A tyrosine on one helix of the target, an Imm70 family immunity protein from Pseudomonadota, marks a site where aromatic and aliphatic side chains lie alongside acidic ones. A nanobody directed at this site was edited in successive variants, each compared with the best design so far, called the parent. All structures and outcomes described here were predicted by computation, and none was measured in an experiment.

Target sequence: MSVGVRVGSIVDEVGASSFFNAFFATIWGVLEPNGPGTKYPVISIEFYEGRVRADRVKRALEELKQIRRELENFPPSAVIWDYDDRTKLPPWGKNISPDITSMGNYFVSSTGRDLFDLLIEAFEDALKNKTDVTIEEI

Starting nanobody: EVQLVESGGGVVQPGGSLRLSCAASGFIFRGRRMAWYRQAAGIERELIASITNEEYINYVDSVKGRFTISRDNSENTMYLQMNSLRAEDTGLYYCARKPGVLSGRLYWGQGTLVTVSS

Backbone model:
């Protein structure tokens, strides 16, 4: 199942739902040692559940930028594919592009976009247009 | 393995109160959309309340104002406070973990029986 991020009439493709889930799993396991959402509640809880209300978008954007900065301090080997089953590895294993240097640039969408760039642009558009950001099946 | 265990059901008179609990294990409880469903005899299960966090709580009209859903993430437990109980509230109450777009799976508890009778 492929998923994307919607802002108004525009949907940006992310990729497989398992891939996008790994993005959140990595945040939870690497940046939130006291439990999911204890540090980044809008991204880790509200966005993960599929919707960030317009009045929460500014907070989500601030969280995304901070998450990216923190993840830049972690090697690609810090990825968590499945939070509930740490024995599961990404389908590509450790065979990643040498251009991926940290968890800050690890995630690339199915259309070849840096996932943080994709998400930050989406949340910036939503903030400007005062609209929700949602995750949906495509 | 996901497990949801309900408790707190029992027999109560009309106008009375009960508090149901749902102990969760086998998944990340914080941040998951959780719900209470109820099933009366001969009727399909119906969603009555759902919660993701304090910002995202929903009730069906028939329980709004009488029931309060809540959660304690440190205890991995969801609650349903039921006040002003009526005979039509009689049924089996199920805790559920709602599917998300990314997770895609609904999980159920075993249910706890609530009987409202004089």
């Amino acid at each position: 199942m492929s998923v994307g991020v919607r802002v108004g009439s525009i949907v940006d493709e992310v990729g497989a739902s398992s891939f996008f889930n790994a993005f959140f799993a990595t945040i939870w396991g690497v940046l939130e040692p006291n439990g999911p959402g204890t540090k980044y509640p809008v991204i880790s809880i509200e966005f993960y559940e599929g919707r960030v209300r317009a009045d929460r978008v500014k907070r989500a954007l601030e969280e995304l930028k901070q998450i990216r900065r923190e993840l830049e301090n972690f090697p690609p080997s810090a990825v968590i594919w499945d939070y509930d089953d740490r024995t599961k590895l990404p389908p590509w294993g450790k065979n990643i592009s040498p251009d991926i240097t940290s968890m800050g640039n690890y995630f690339v969408s199915s259309t070849g976009r840096d996932l943080f760039d994709l998400l930050i642009e989406a949340f910036e558009d939503a903030l400007k247009n005062k609209t929700d950001v949602t995750i949906e099946e495509i | 393995e996901v497990q949801l265990v309900e408790s707190g059901g029992g027999v109560v008179q009309p106008g009375g109160s009960l508090r149901l609990s749902c102990a969760a294990s086998g998944f990340i409880f914080r941040g998951r959309r959780m719900a209470w469903y109820r099933q009366a005899a001969g009727i399909e299960r119906e969603l009555i309340a759902s919660i993701t966090n304090e910002e995202y709580i929903n009730y069906v009209d028939s329980v709004k104002g009488r029931f309060t859903i809540s959660r304690d993430n440190s205890e991995n437990t969801m609650y349903l406070q039921m006040n002003s109980l009526r005979a039509e509230d009689t049924g089996l109450y199920y805790c559920a973990r709602k599917p998300g777009v990314l997770s895609g799976r609904l999980y159920w508890g075993q249910g706890t029986l609530v009987t409202v009778s004089s």

Residues are numbered sequentially along each chain, without an antibody numbering scheme, and all edits were made in the binder. At the start, that tyrosine, target Y48, touched binder R32 in CDR1 and L102 in CDR3, while CDR2 lay against target E46 and R53.

## Variant 1

V101P+S103K, in CDR3, came out ahead in the prediction and became the parent. Valine had rested against target I135 and E136, whereas proline kept I135 and reached E49 and G50. Serine had only grazed target Y48, but lysine lay along N21 and formed salt bridges with D82 and D84. Proline may have stiffened the loop, and a long cationic side chain suited the aspartates, although the two contributions could not be separated.

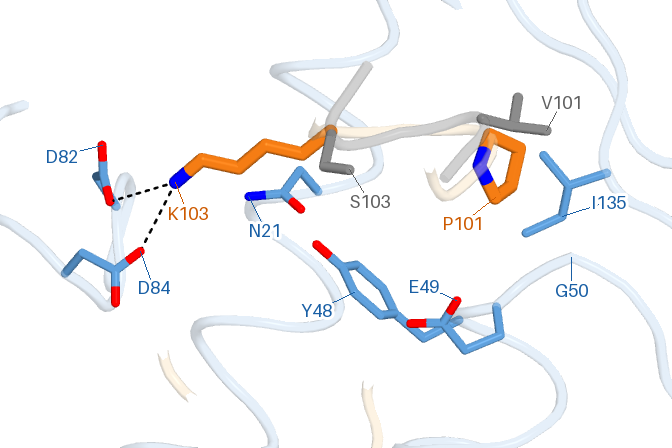
V101P+S103K, with old side chains in gray, new ones in orange, and target N21, Y48, E49, G50, D82, D84 and I135 in blue. The close-ups each come from a single predicted structure, whose polar contacts are dashed; the text follows the consensus of the predictions, so the two can differ.

## Variant 2

R33N+L102F was predicted to weaken binding greatly and was discarded. In the parent, binder R33 in CDR1 hardly reached target E49, while binder L102 sat in a largely hydrophobic pocket formed by target V3, S17, F20, N21, F24, Y48 and I135. The variant could not be placed reliably on the target. Phenylalanine may have fitted the pocket poorly, but the loss of arginine could also have mattered.

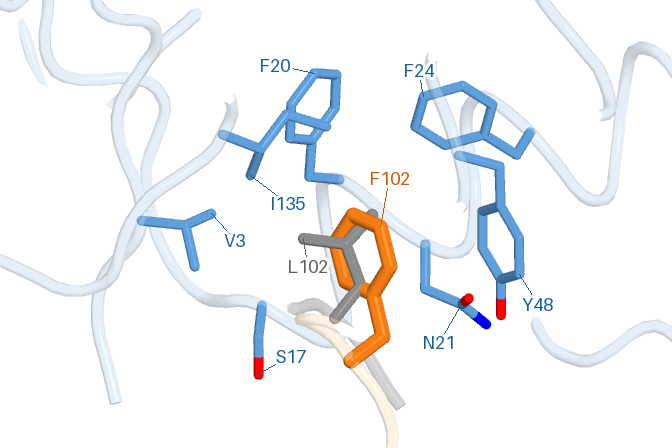
L102F among target V3, S17, F20, N21, F24, Y48 and I135.

## Variant 3

I28V+T52V gave a better predicted binder, and both edits were kept. In CDR1, V28 preserved the contact with target Y83 and added a backbone hydrogen bond to D84. In CDR2, position 52 exchanged target E49 for I45, a reasonable partner once a methyl had replaced the threonine hydroxyl. Binder R32 and R33 also gained salt bridges with target D84 and E49, respectively, while hydrogen bonds to target P36 and R53 disappeared. The benefit may have come from this wider rearrangement.

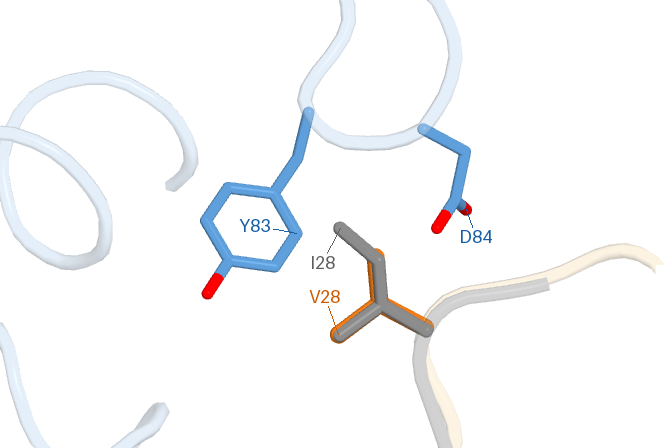
I28V beside target Y83 and D84, with the old binder superimposed on the new pose.

## Variant 4

V52Y+L102D came out behind in the prediction, so the parent stood. Y52 retained target I45, reached P36 and G37, and hydrogen-bonded to the P36 backbone. D102 touched only target S17 and N21, giving up the nonpolar partners of leucine. The binder shifted, and its Y56 lost target I45 and E46. Burying a carboxylate among hydrophobic groups is costly, which offered a plausible explanation, though the bulkier residue at 52 might also have moved the binder.

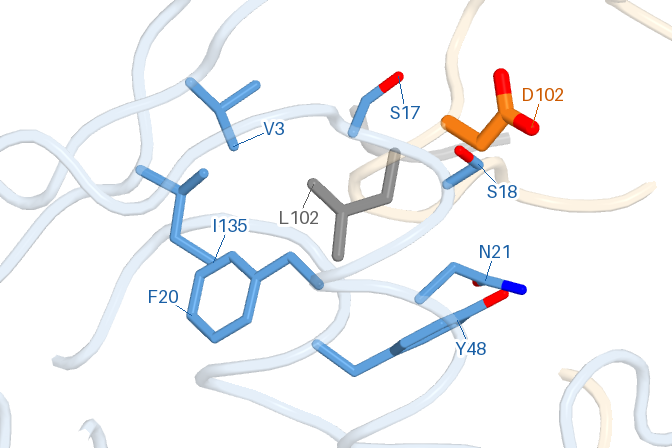
L102D with target V3, S17, S18, F20, N21, Y48 and I135.

## Variant 5

With R30K+R33L in CDR1, the nanobody was expected to be a much weaker binder, and the pair was dropped. K30 kept the contact and backbone hydrogen bond that arginine had made with target N34, but no longer touched G35. L33 still lay against target E49, yet could not pair with its charge. The salt bridge from binder K103 to target D82 also vanished, suggesting that lost charge pairing lay behind the decline.

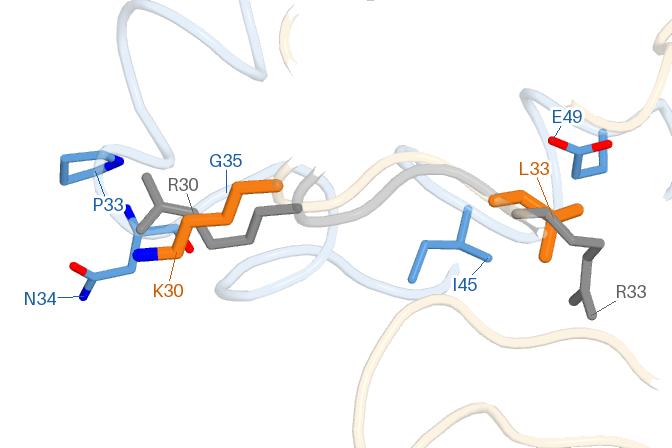
R30K+R33L near target P33, N34, G35, I45 and E49.

## Variant 6

R32Y+R33Y+L102I was a far poorer predicted binder and was not carried forward. No dependable arrangement of the complex emerged. The edits removed the arginines that had paired with target D84 and E49, and put a side chain branched closer to the backbone where leucine had met target F20, F24 and Y48. Any of these changes could have been responsible.

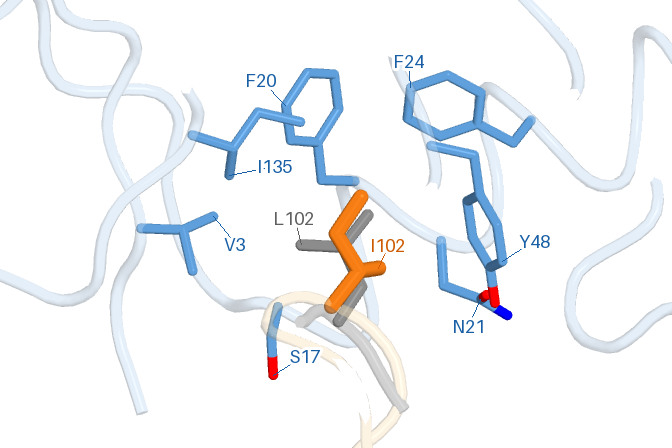
L102I shown against target V3, S17, F20, N21, F24, Y48 and I135.

## Variant 7

R30K+K103R+G104R was predicted to strengthen binding and became the parent. K30 again held target N34 and let go of G35. R103 preserved the salt bridge with target D82 and added contact with N21. Glycine at 104 had lacked a steady partner, whereas arginine lay against target M1 and paired with E137, extending the interface to another acidic residue. That extension was a plausible source of the gain. The presence of R30K here also suggested that R33L had been the costlier edit in variant 5.

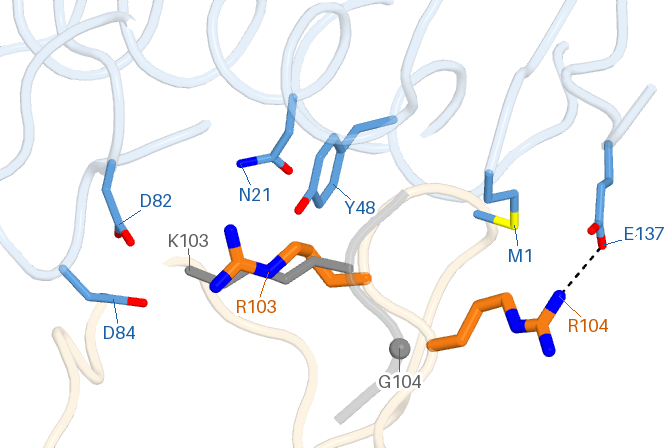
K103R+G104R with target M1, N21, Y48, D82, D84 and E137.

## Variant 8

V28N+R33K fell far behind in the prediction, leaving the parent unchanged. N28 still touched target Y83 but lost the backbone hydrogen bond to D84. K33, although positive, scarcely reached target E49, where arginine had made a salt bridge. Binder V52 and Y56 also lost target I45 and P41, respectively. Charge alone may have been insufficient at 33 without the reach and broad guanidinium group of arginine, but the edit at 28 remained a possible cause.

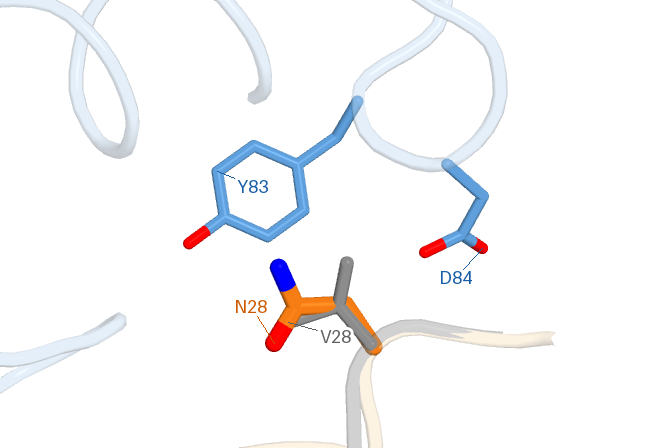
V28N next to target Y83 and D84.

## Variant 9

V52W+R104G was predicted to diminish binding sharply and was rejected. Where valine had touched target I45, tryptophan also met P36, Y48 and E49, with a hydrogen bond to E49. Glycine at 104 surrendered target M1 and E137, while binder K30 lost target N34 and binder P101 lost target I135. Either the added tryptophan contacts failed to compensate, or the large ring itself disturbed the fit.

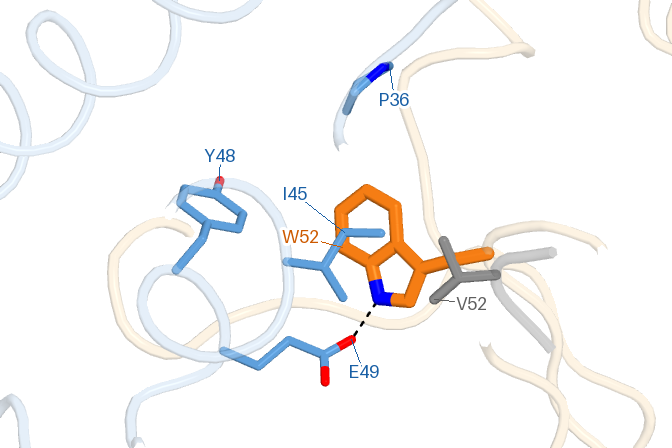
V52W among target P36, I45, Y48 and E49.

## Variant 10

Y56L+P101S was expected to be a much weaker binder, and the parent was retained. Binder Y56 in CDR2 had covered target P41, I45 and E46 and hydrogen-bonded to E46, while binder P101 had rested on target E49, G50 and I135. The variant's placement was too uncertain to assign new contacts. Leucine lacks the ring and hydroxyl of tyrosine, and serine is more flexible than proline, so either edit could have loosened the interface.

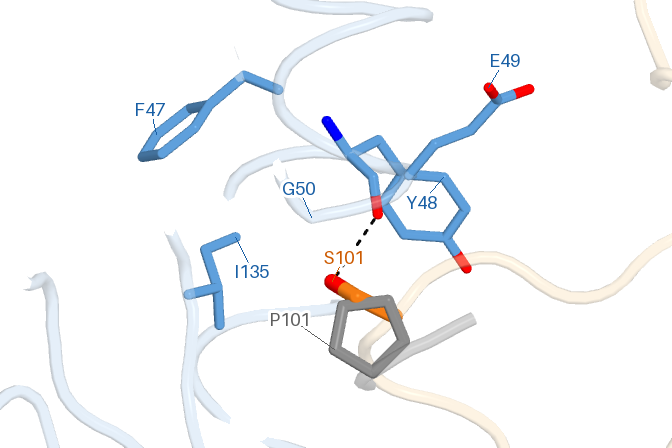
P101S beside target F47, Y48, E49, G50 and I135.

## Variant 11

V52N+P101R yielded a poorer predicted binder and was set aside. N52 kept target I45 and added a hydrogen bond to E49. R101 retained target G50 and I135, lost E49, and hydrogen-bonded to the backbones of Y48 and I135. Elsewhere, binder K30 lost its hydrogen bond to target N34. With gains as well as losses, the contacts did not readily explain the outcome.

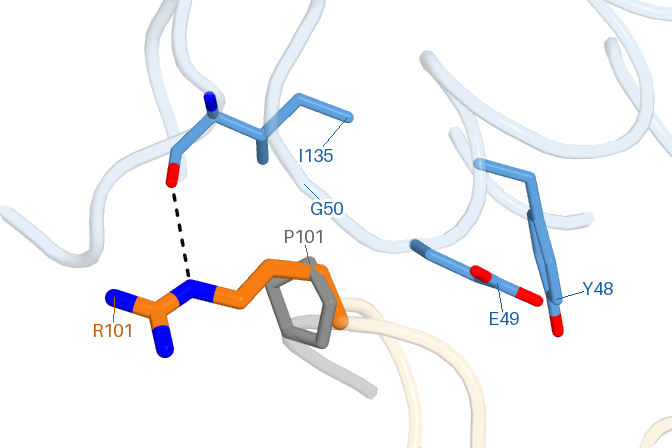
P101R with target Y48, E49, G50 and I135.

## Variant 12

R33G+Y56F+L102H came out far behind in the prediction and was not kept. No reliable binding position was found. The edits removed the binder's charged partner for target E49 and the tyrosine hydroxyl near target E46, and introduced a polar ring at the position that had filled the hydrophobic pocket. All three CDRs changed together, so no edit could be singled out.

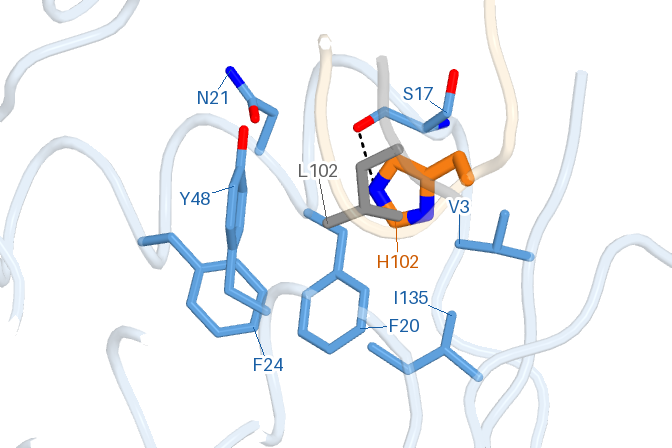
L102H amid target V3, S17, F20, N21, F24, Y48 and I135.

## Variant 13

F27Y+R32M, in CDR1, came out about level in the prediction and did not replace the parent. Y27 kept the contact with target D84 and also touched and hydrogen-bonded to D85. M32 traded the salt bridge with target D84 for contact with Y48. Binder N53 gained a hydrogen bond to the target P36 backbone, but binder V28 lost its hold on target Y83 and D84, and binder K30 its hydrogen bond to target N34. These changes may have roughly cancelled.

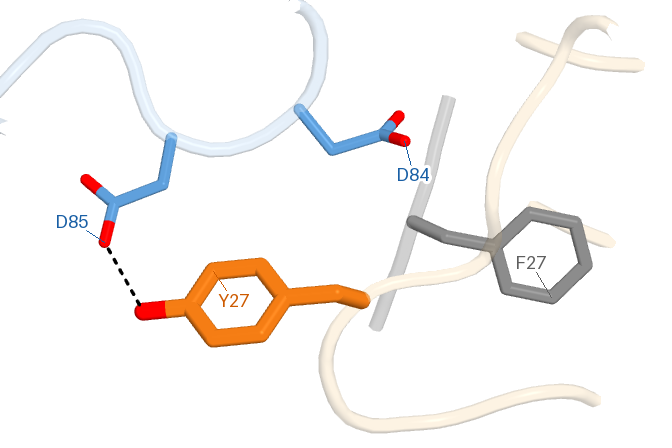
F27Y alongside target D84 and D85.

## Variant 14

V28I+R32Y was predicted to boost binding, and both edits were adopted. The restored isoleucine kept target Y83 and the backbone hydrogen bond to D84, and now also leaned on D84. Y32 replaced the salt bridge to that aspartate with a hydrogen bond and close contact. Binder R103 gained target W28 and Y48, hydrogen-bonding to the latter. Binder K30 moved its hydrogen bond from target N34 to P33, and binder R97 lost a salt bridge with target D84. A closer fit around the aspartate and the aromatic residues may have outweighed the lost ion pairs.

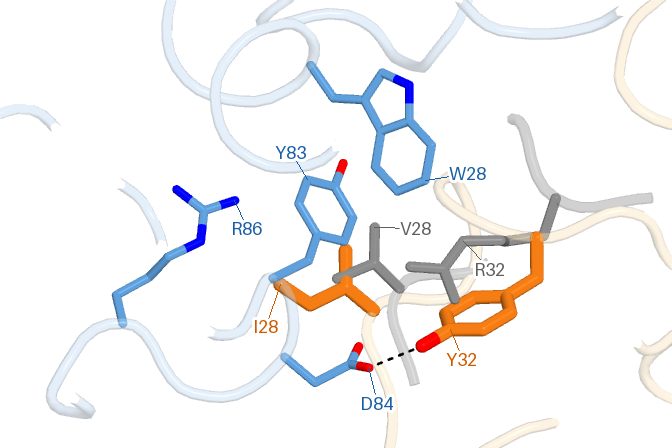
V28I+R32Y near target W28, Y83, D84 and R86.

## Variant 15

F27P+R103K+R104I was a much poorer predicted binder, and the parent stayed. Position 27 only brushed target D84, before and after. K103 paired with target D82 and D84 but gave up the contacts of arginine with N21, W28 and Y48. I104 lost the salt bridge to target E137 and hardly met M1. Hydrogen bonds from binder I28 and K30 also disappeared, possibly because proline reshaped CDR1. New salt bridges apparently did not make up for these losses.

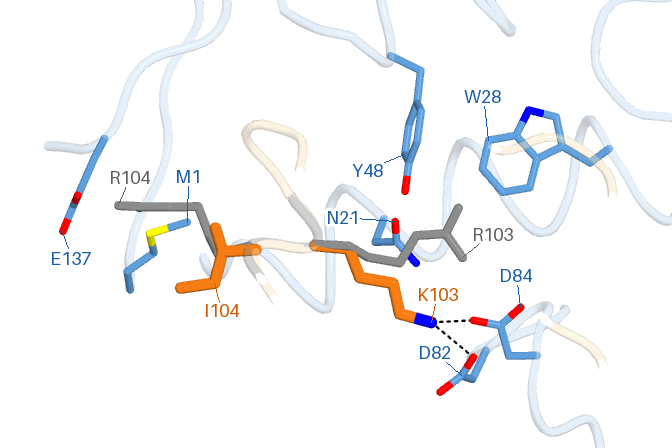
R103K+R104I with target M1, N21, W28, Y48, D82, D84 and E137.

## The final design and what the target favored

The best design overall was variant 14, which carried R30K+R32Y+T52V+V101P+S103R+G104R relative to the starting nanobody. It was expected to be a far stronger binder than the start, and its interface was predicted with confidence.

Final nanobody: EVQLVESGGGVVQPGGSLRLSCAASGFIFKGYRMAWYRQAAGIERELIASIVNEEYINYVDSVKGRFTISRDNSENTMYLQMNSLRAEDTGLYYCARKPGPLRRRLYWGQGTLVTVSS

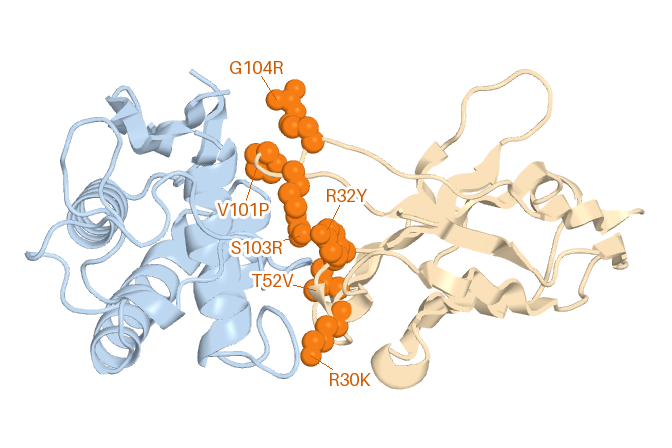
The final complex, with the target in pale blue, the binder in pale orange, and side chains that differ from the start as orange spheres.

Because edits were always made in combination, the preferences at single positions remained inferences. In CDR3, the predictions favored leucine at 102 for the pocket lined by target V3, F20, F24 and Y48, preceded by proline at 101 against target E49, G50 and I135. They also favored arginine at 103, lying against target N21, W28 and Y48, and at 104, pairing with target E137.

In CDR1, the favored design used arginine at 33 for target E49, isoleucine at 28 and tyrosine at 32 around target Y83 and D84, and lysine at 30 near the target P33 backbone. In CDR2, it used a small nonpolar valine at 52 for target I45, and a tyrosine at 56 that both covered the helix and hydrogen-bonded to target E46.

Every variant that replaced binder R33, Y56, P101, L102 or R104 came out behind in the prediction, as did those that exchanged V52 for an aromatic or polar residue. The predictions therefore favored avoiding such edits, even apparently conservative ones, and preserving the hydrophobic fit while long cationic side chains reached the surrounding acidic residues.